The target is a DUF3806 domain-containing protein from Bacteroidota: MNSDQQKIKSLLTKLVEGQEFKIKPATKEQIDIFTQRAVDNNVDSKVIQQLVDLYEVADFFNYEIIIGFHHCDDLTIFEWWGDKELWLGQRDFNTLRWTNNKFCLGDASTISFSADYEFDTLIELIEGCIKDIDKANYLDQQTK

The starting design is a 78-residue minibinder: GKKEELLNAIQETYSKMLSMMDLRYKKFMIYVKDALDNNDEGEAREKILEATDEFEEYMRQLVKAFFKKVERHVTRIL

The two are predicted to dock like this:
């Protein structure tokens, strides 16, 4: 497991509150399907590698509606916004996407993102999601 | 005032929920088409019904989250 994958596992383990049984890698066959589709859709090799790093750690990482990534062999990753955009998953009522050469967090209609919701790397996107979750949890404490 | 703020917050939350529902519905329809195109009727039926169960559970979780957010808006604003 490379250093990026170690970081990804640490972050995802934090999100599931140490319940590591919820973190299961994709098979080689599933990753090969994703990789071929990504190549066919002209996804930059550096983006492909970051997503493969995730899927080798966790496929279909999902924690209710709070945060989730699609199965790596899910057709819909490549089919929703047309060329060169990916639908990676969901954070609450917002999409996790690769668009505008960035990893992005925003609702389905968002095409221009503020700096706080655009990220250069997948790890930064996951960290951004954690910050967003922590903010939401703090606000929930205010309702009690 | 607070009335306008609450109404706008609920409207925005509802609009976001509908966007996610629309995406999930389209994903479901893609899966249905794929199941029909690539399987005999018996196997397609099984796959579609399983996908229907997954879609229903997703929608249940999404609606639950919507009402929780409305509760938060009410508590925060009023």
């Amino acid at each position: 497991m490379n250093s990026d994958q170690q970081k990804i596992k640490s972050l995802l383990t934090k999100l599931v509150e140490g319940q590591e049984f919820k973190i299961k890698p994709a098979t080689k066959e599933q990753i090969d399907i994703f990789t071929q589709r990504a190549v066919d859709n002209n996804v930059d090799s550096k983006v492909i590698q970051q997503l493969v790093d995730l899927y080798e750690v966790a496929d279909f990482f999902n924690y209710e509606i709070i945060i989730g990534f699609h199965h790596c062999d899910d057709l819909t990753i490549f089919e929703w916004w047309g060329d060169k955009e990916l639908w990676l998953g969901q954070r609450d009522f917002n999409t996790l996407r690769w668009t505008n050469n960035k990893f992005c967090l925003g609702d389905a209609s968002t095409i221009s993102f503020s700096a706080d919701y655009e990220f250069d790397t997948l790890i930064e996107l996951i960290e951004g999601c954690i910050k967003d979750i922590d903010k939401a949890n703090y606000l929930d404490q205010q309702t009690k | 005032g607070k009335k306008e703020e609450l109404l706008n917050a609920i409207q925005e939350t509802y609009s976001k929920m509908l966007s996610m529902m629309d995406l999930r519905y389209k994903k479901f329809m893609i899966y249905v088409k794929d199941a029909l195109d690539n399987n005999d009727e018996g196997e397609a039926r099984e796959k579609i019904l399983e996908a229907t169960d997954e879609f229903e559970e997703y929608m249940r979780q999404l609606v639950k989250a919507f009402f929780k957010k409305v509760e938060r808006h009410v508590t925060r604003i009023l």

The binder's first helix runs from target Phe93 past target Trp80 and Trp87 toward the acidic target Asp74. Its second helix also meets target Phe93, along with target Ile65, Asp92 and Asp140. Residues not marked as the target's belong to the binder. Every structure and binding outcome here is computed, not measured.

## Variant 1

Problem: Lys27 forms a salt bridge with target Asp74, Ile30 rests on target Thr76, Glu79 and Trp80, and Phe66 meets target Phe93. Is binding impaired by methionine in place of Lys27, lysine in place of Ile30 and histidine in place of Phe66?

Solution: Yes, predicted binding is severely impaired. The binder cannot be placed reliably, so we can only suspect the lost charge pair and nonpolar packing.

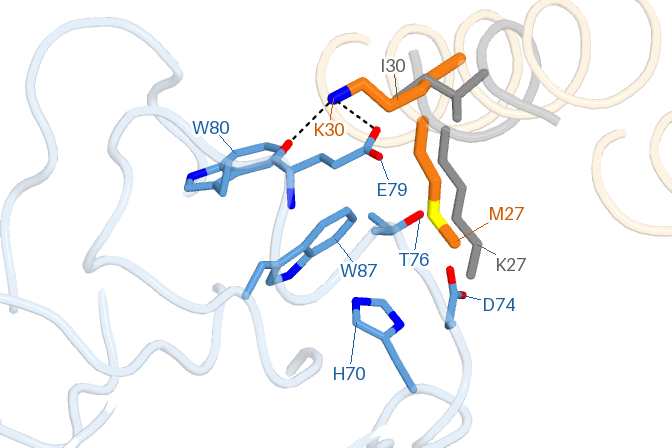
Methionine in place of Lys27 and lysine in place of Ile30 near target Asp74, Thr76 and Trp80, with old side chains gray, new ones orange and target residues blue. Only one of the repeated predictions is pictured each time, with dashes for its possible hydrogen bonds; the text follows the consensus of the predictions, so the two can differ.

## Variant 2

Problem: Lys16 lies against target Phe93, and Ile30 against target Trp80. With tyrosine in place of Lys16 and asparagine in place of Ile30, does the variant bind more tightly than the start?

Solution: No, far less tightly, by prediction. Again no trustworthy arrangement emerges. Both variants make position 30 polar, suggesting that it needs a nonpolar side chain, though neither isolates it.

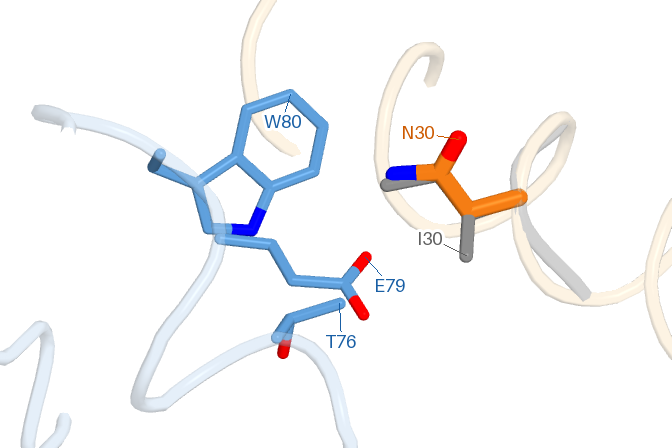
Asparagine in place of Ile30, laid onto the earlier design's pose beside target Thr76, Glu79 and Trp80.

## Variant 3

Problem: Asp34 grazes target Leu75, while Lys68 and Glu71 have no steady partner. Are histidine in place of Asp34 and arginines in place of Lys68 and Glu71 likely to make the binder stickier?

Solution: Yes, it is predicted to be stickier, and becomes the current lead. His34 and Tyr31 settle against target Leu75, with Tyr31 hydrogen-bonding to its backbone. The arginines only brush target Asp140 and Thr143. A ring plausibly suits leucine better than a carboxylate does, but the three mutations share the credit.

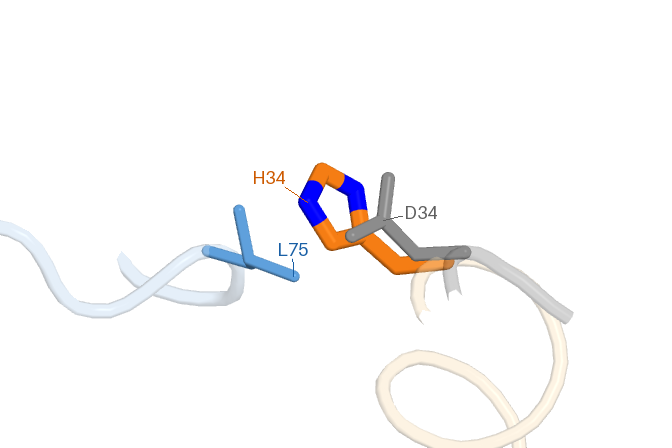
Histidine in place of Asp34 beside target Leu75.

## Variant 4

Problem: Phe66 touches target Phe93, and Arg72 pairs with target Asp140 while lying on target Leu139 and Thr143. Is binding impaired by arginine in place of Phe66 and lysine in place of Arg72?

Solution: Yes, modelled binding is impaired. Lys72 keeps the salt bridge without those other contacts, and Arg66 hardly reaches target Phe93. Thinner packing may be responsible.

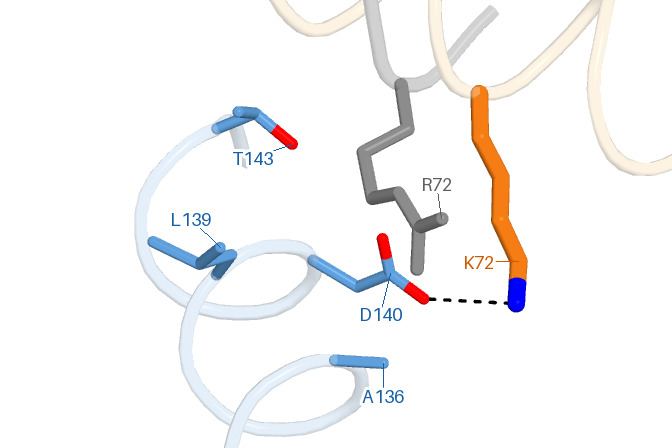
Lysine in place of Arg72 near target Leu139, Asp140 and Thr143.

## Variant 5

Problem: Ser19 sits on target Ala108, and Phe66 on target Phe93. With tyrosine in place of Ser19 and valine in place of Phe66, does the variant bind more tightly than the current lead?

Solution: No, it is predicted to bind much less tightly. Both positions keep their partners, but Thr13 and Met17 leave target Phe93. Tyrosine may crowd the site, or valine may leave a gap.

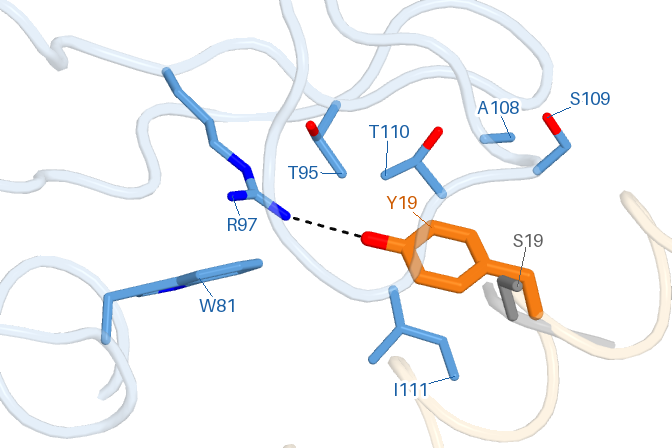
Tyrosine in place of Ser19 near target Trp81, Ala108 and Thr110.

## Variant 6

Problem: Met20 nestles among target Gln90, Phe93, Asn94, Thr95 and Ala108, and Lys27 pairs with target Asp74. Are glutamine in place of Met20 and asparagine in place of Lys27 likely to make the binder stickier?

Solution: No, we expect it to be far less sticky. The binder shifts, Gln20 only skims its neighbours, and Asn27 trades the salt bridge for a hydrogen bond to target Thr76. Neutral amides apparently cannot supply the greasy fit, the charge, or both.

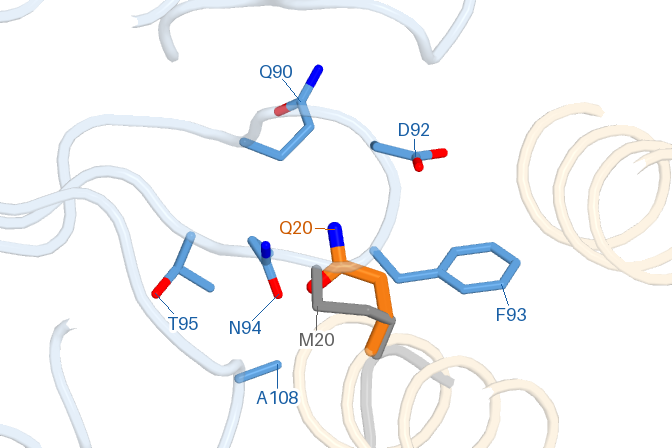
Glutamine in place of Met20 among target Gln90, Phe93, Thr95 and Ala108.

## Variant 7

Problem: Recall that Phe66 meets target Phe93 and Arg72 pairs with target Asp140. Is binding impaired by tyrosine in place of Phe66 and phenylalanine in place of Arg72?

Solution: No, predicted binding is roughly preserved, and the current lead stays. Tyr66 keeps the aromatic contact. Phe72 lies along target Leu139, Asp140 and Thr143, where its packing may offset the lost salt bridge.

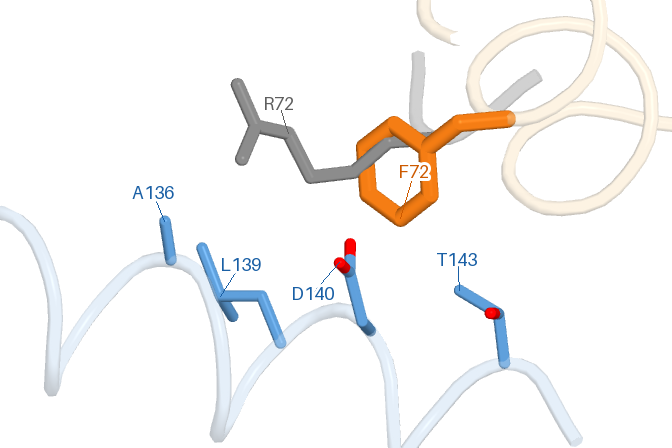
Phenylalanine in place of Arg72 beside target Leu139, Asp140 and Thr143.

## Variant 8

Problem: Ser19 touches target Ala108, and Lys69 forms a salt bridge with target Asp92. With methionine in place of Ser19 and asparagine in place of Lys69, does the variant bind more tightly?

Solution: No, about as tightly in the prediction, so neither mutation is kept. Met19 reaches target Asp107. Asn69 hydrogen-bonds to target Asp92 while Arg72 takes over the salt bridge, so position 69 seems not to need a charge.

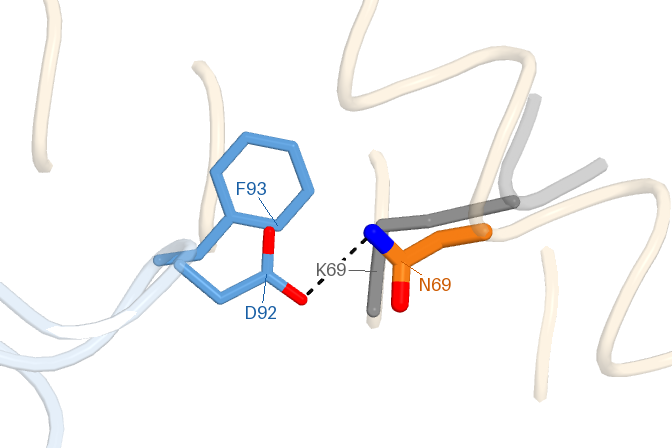
Asparagine in place of Lys69 beside target Asp92 and Phe93.

## Variant 9

Problem: Lys26 leans on target Trp80, and Ala65 on target Phe93. Are glutamine in place of Lys26 and valine in place of Ala65 likely to make the binder stickier?

Solution: Yes, it is computed to be stickier, and both mutations join the current lead. Each keeps its partner, and Val65 adds target Ile65. Arg24 gains target Trp87 and a hydrogen bond to target Gln90, which Tyr58 releases. Valine may fill spare room, though it is not tested alone.

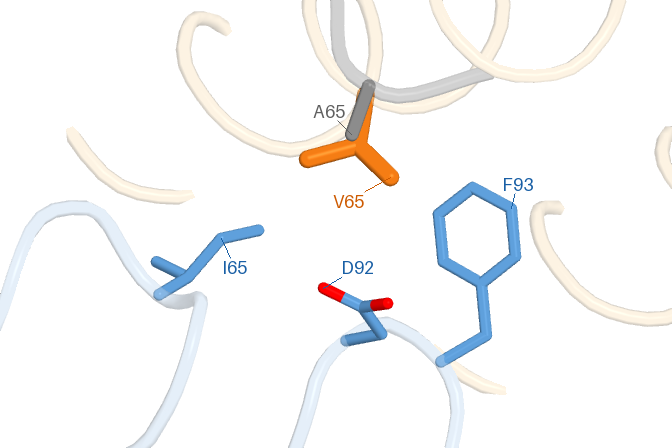
Valine in place of Ala65 near target Ile65, Asp92 and Phe93.

## Variant 10

Problem: Tyr58 touches target Ile65, and Lys69 touches target Asp92 and Phe93. Is binding impaired by leucine in place of Tyr58 and tyrosine in place of Lys69?

Solution: Not at all; predicted binding is enhanced, and this becomes the current lead. Tyr69 hydrogen-bonds to target Asp92. Leu58 and Gln61 meet target Tyr63 and Ile66 as the second helix leaves target Ile65. The smaller leucine may permit a better seat, although either mutation could contribute.

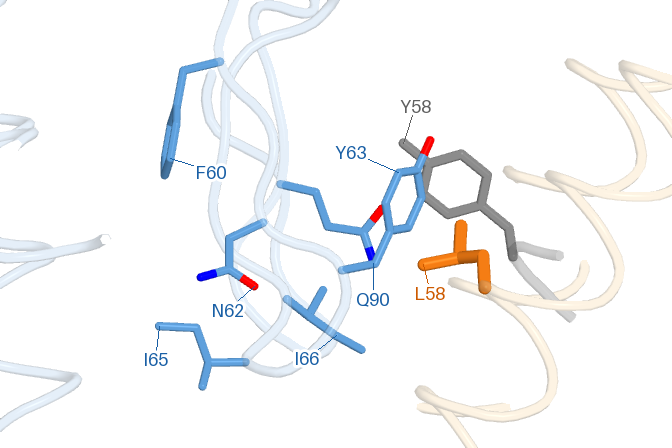
Leucine in place of Tyr58 near target Tyr63, Ile65 and Ile66.

## Variant 11

Problem: Lys16 touches target Phe93, Lys27 bonds with target His70 and Asp74, and Arg72 pairs with target Asp140. With leucine in place of Lys16, isoleucine in place of Lys27 and glutamine in place of Arg72, does the variant bind more tightly?

Solution: No, far less tightly, as modelled. All three still touch the target, and Gln72 hydrogen-bonds to target Asp140, but both salt bridges vanish. Since variant 7 tolerates losing Arg72, the polar contacts of Lys27 look like the costlier loss.

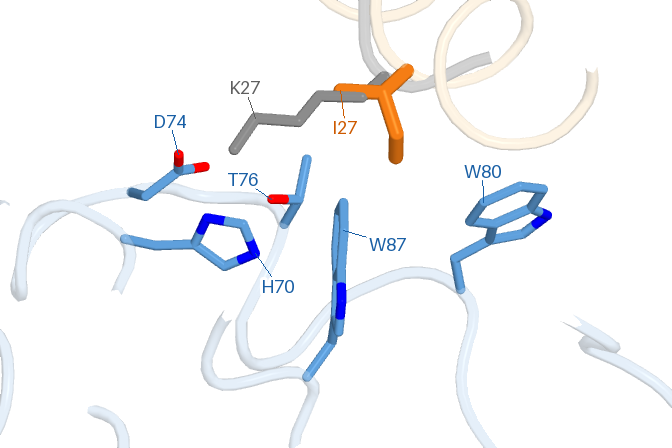
Isoleucine in place of Lys27 among target His70, Asp74, Trp80 and Trp87.

## Variant 12

Problem: Lys16 and Met17 both rest on target Phe93. Are aspartate in place of Lys16 and phenylalanine in place of Met17 likely to make the binder stickier?

Solution: No, it is expected to be less sticky. Both still touch target Phe93, while Leu58 loses target Ile66. The contacts offer no clear explanation.

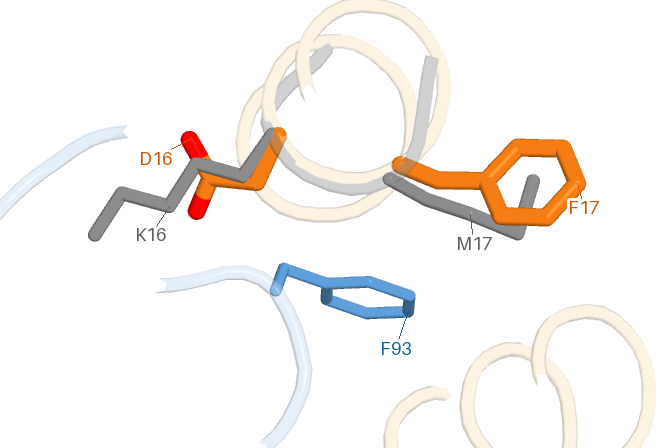
Aspartate in place of Lys16 and phenylalanine in place of Met17 beside target Phe93.

## Variant 13

Problem: Arg24 lies on target Trp87 and hydrogen-bonds to target Gln90, while Tyr31 holds target Asp74 and Leu75. Is binding impaired by leucine in place of Arg24 and histidine in place of Tyr31?

Solution: Yes, computed binding is impaired. Leu24 keeps only target Trp87, and His31 only target Asp74. Lost hydrogen bonds probably matter: leucine's side chain cannot make one, and histidine has less reach than tyrosine.

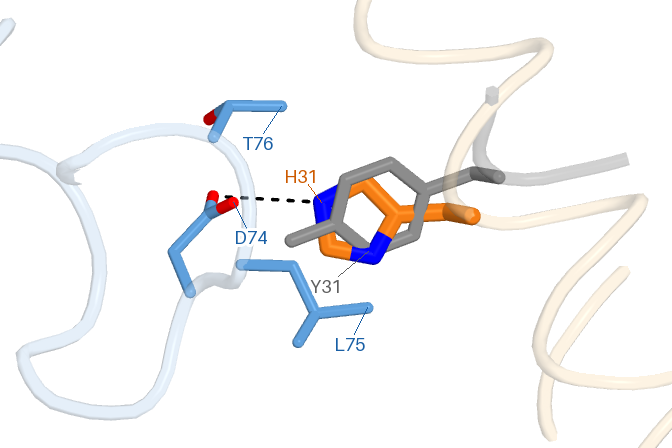
Histidine in place of Tyr31 near target Asp74, Leu75 and Thr76.

## Variant 14

Problem: Leu58 fits against target Tyr63 and Ile66, and Arg72 against target Ala136, Leu139 and Asp140. With phenylalanines in place of Leu58 and Arg72, does the variant bind more tightly?

Solution: No, it is predicted to bind far less tightly. Phe72 retains only target Leu139, and Phe58, Gln61 and Leu62 return to target Ile65. Because variant 7 tolerates Phe72, suspicion falls mainly on the ring at 58.

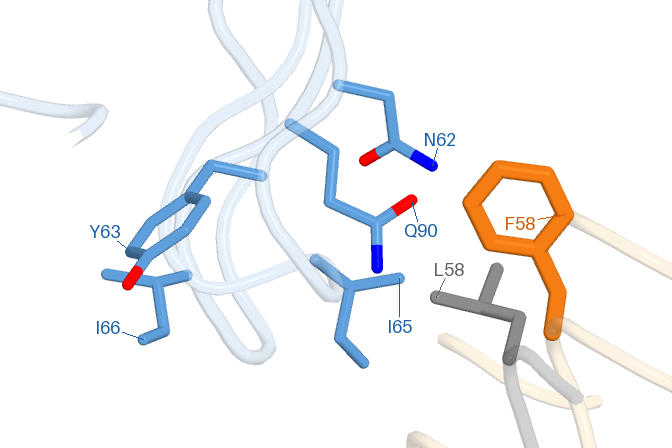
Phenylalanine in place of Leu58 near target Tyr63, Ile65 and Ile66.

## Variant 15

Problem: Met17 presses on target Phe93, which Phe66 now only grazes. Are isoleucine in place of Met17 and threonine in place of Phe66 likely to make the binder stickier?

Solution: No, the prediction is less sticky. Ile17 keeps its contact, and Thr66 makes no lasting one. So little changes at the interface that the ring at 66 may matter by bracing the binder itself.

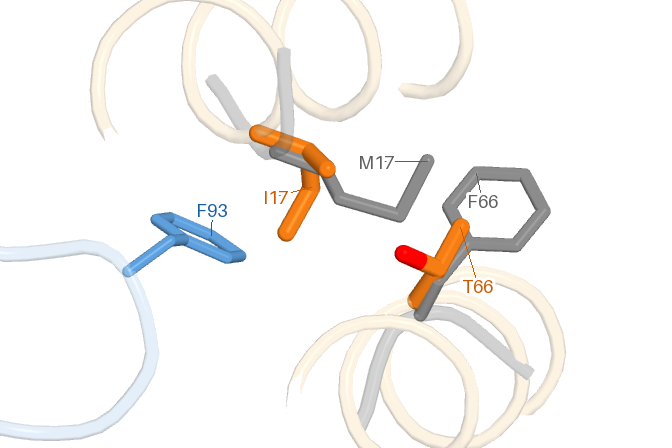
Isoleucine in place of Met17 and threonine in place of Phe66 near target Phe93.

## Variant 16

Problem: Glu57 lies against target Tyr63, which Glu54 just brushes. Is binding impaired by tyrosine in place of Glu54 and aspartate in place of Glu57?

Solution: Yes, predicted binding is greatly impaired. Neither new residue holds the target, the second helix reverts to target Ile65, and Tyr31 loses its hydrogen bonds. Glutamate's length at 57 may help keep the helix seated.

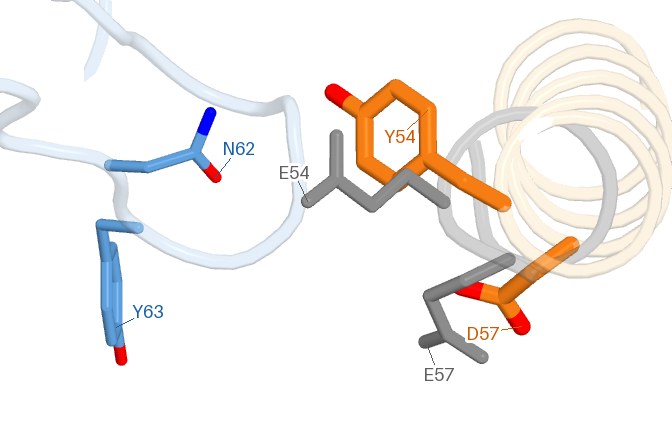
Tyrosine in place of Glu54 and aspartate in place of Glu57 near target Asn62 and Tyr63.

## Variant 17

Problem: Arg24 spans target Trp87 and Gln90, and Thr75 touches target Gln142 and Thr143. With histidine in place of Arg24 and arginine in place of Thr75, does the variant bind more tightly?

Solution: No, less tightly, by prediction. His24 keeps only target Trp87, and Arg75 only target Thr143. As in variant 13, losing the hydrogen bond to target Gln90 is a plausible cause.

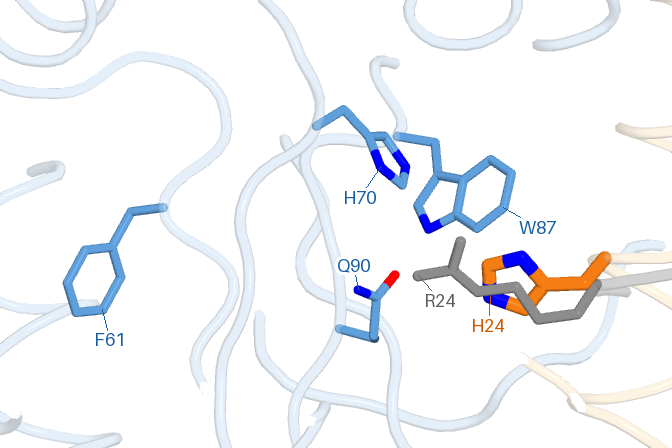
Histidine in place of Arg24 near target Trp87 and Gln90.

## What the target wants

The best design is variant 10, which also carries the mutations of variants 3 and 9 and is predicted to bind far better than the start: GKKEELLNAIQETYSKMLSMMDLRYQKFMIYVKHALDNNDEGEAREKILEATDEFEELMRQLVKVFFRYVRRHVTRIL

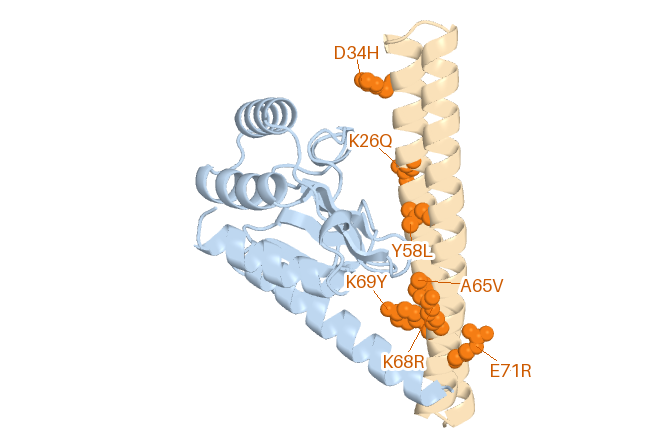
The final complex, with the target pale blue, the binder pale orange and side chains that differ from the start as orange spheres.

Because the mutations come in groups, each preference is an inference. On the first helix, the predictions favor methionines at 17 and 20 against target Phe93, and nonpolar Leu23 and Ile30 against target Trp80. They also favor long side chains that reach polar partners: Arg24 to target Gln90, and Lys27 and Tyr31 to target Asp74. His34 covers target Leu75.

On the second helix, they favor Glu57 and Leu58 against target Tyr63, valine at 65 beside target Phe93, and a hydrogen-bond donor such as tyrosine at 69 for target Asp92. Arg72 pairs with target Asp140, though it appears replaceable in one setting. The predictions argue against polar residues at 20 or 30, losing the charge at 27, shortening 24 or 31, an aromatic ring at 58, and departing from phenylalanine or tyrosine at 66.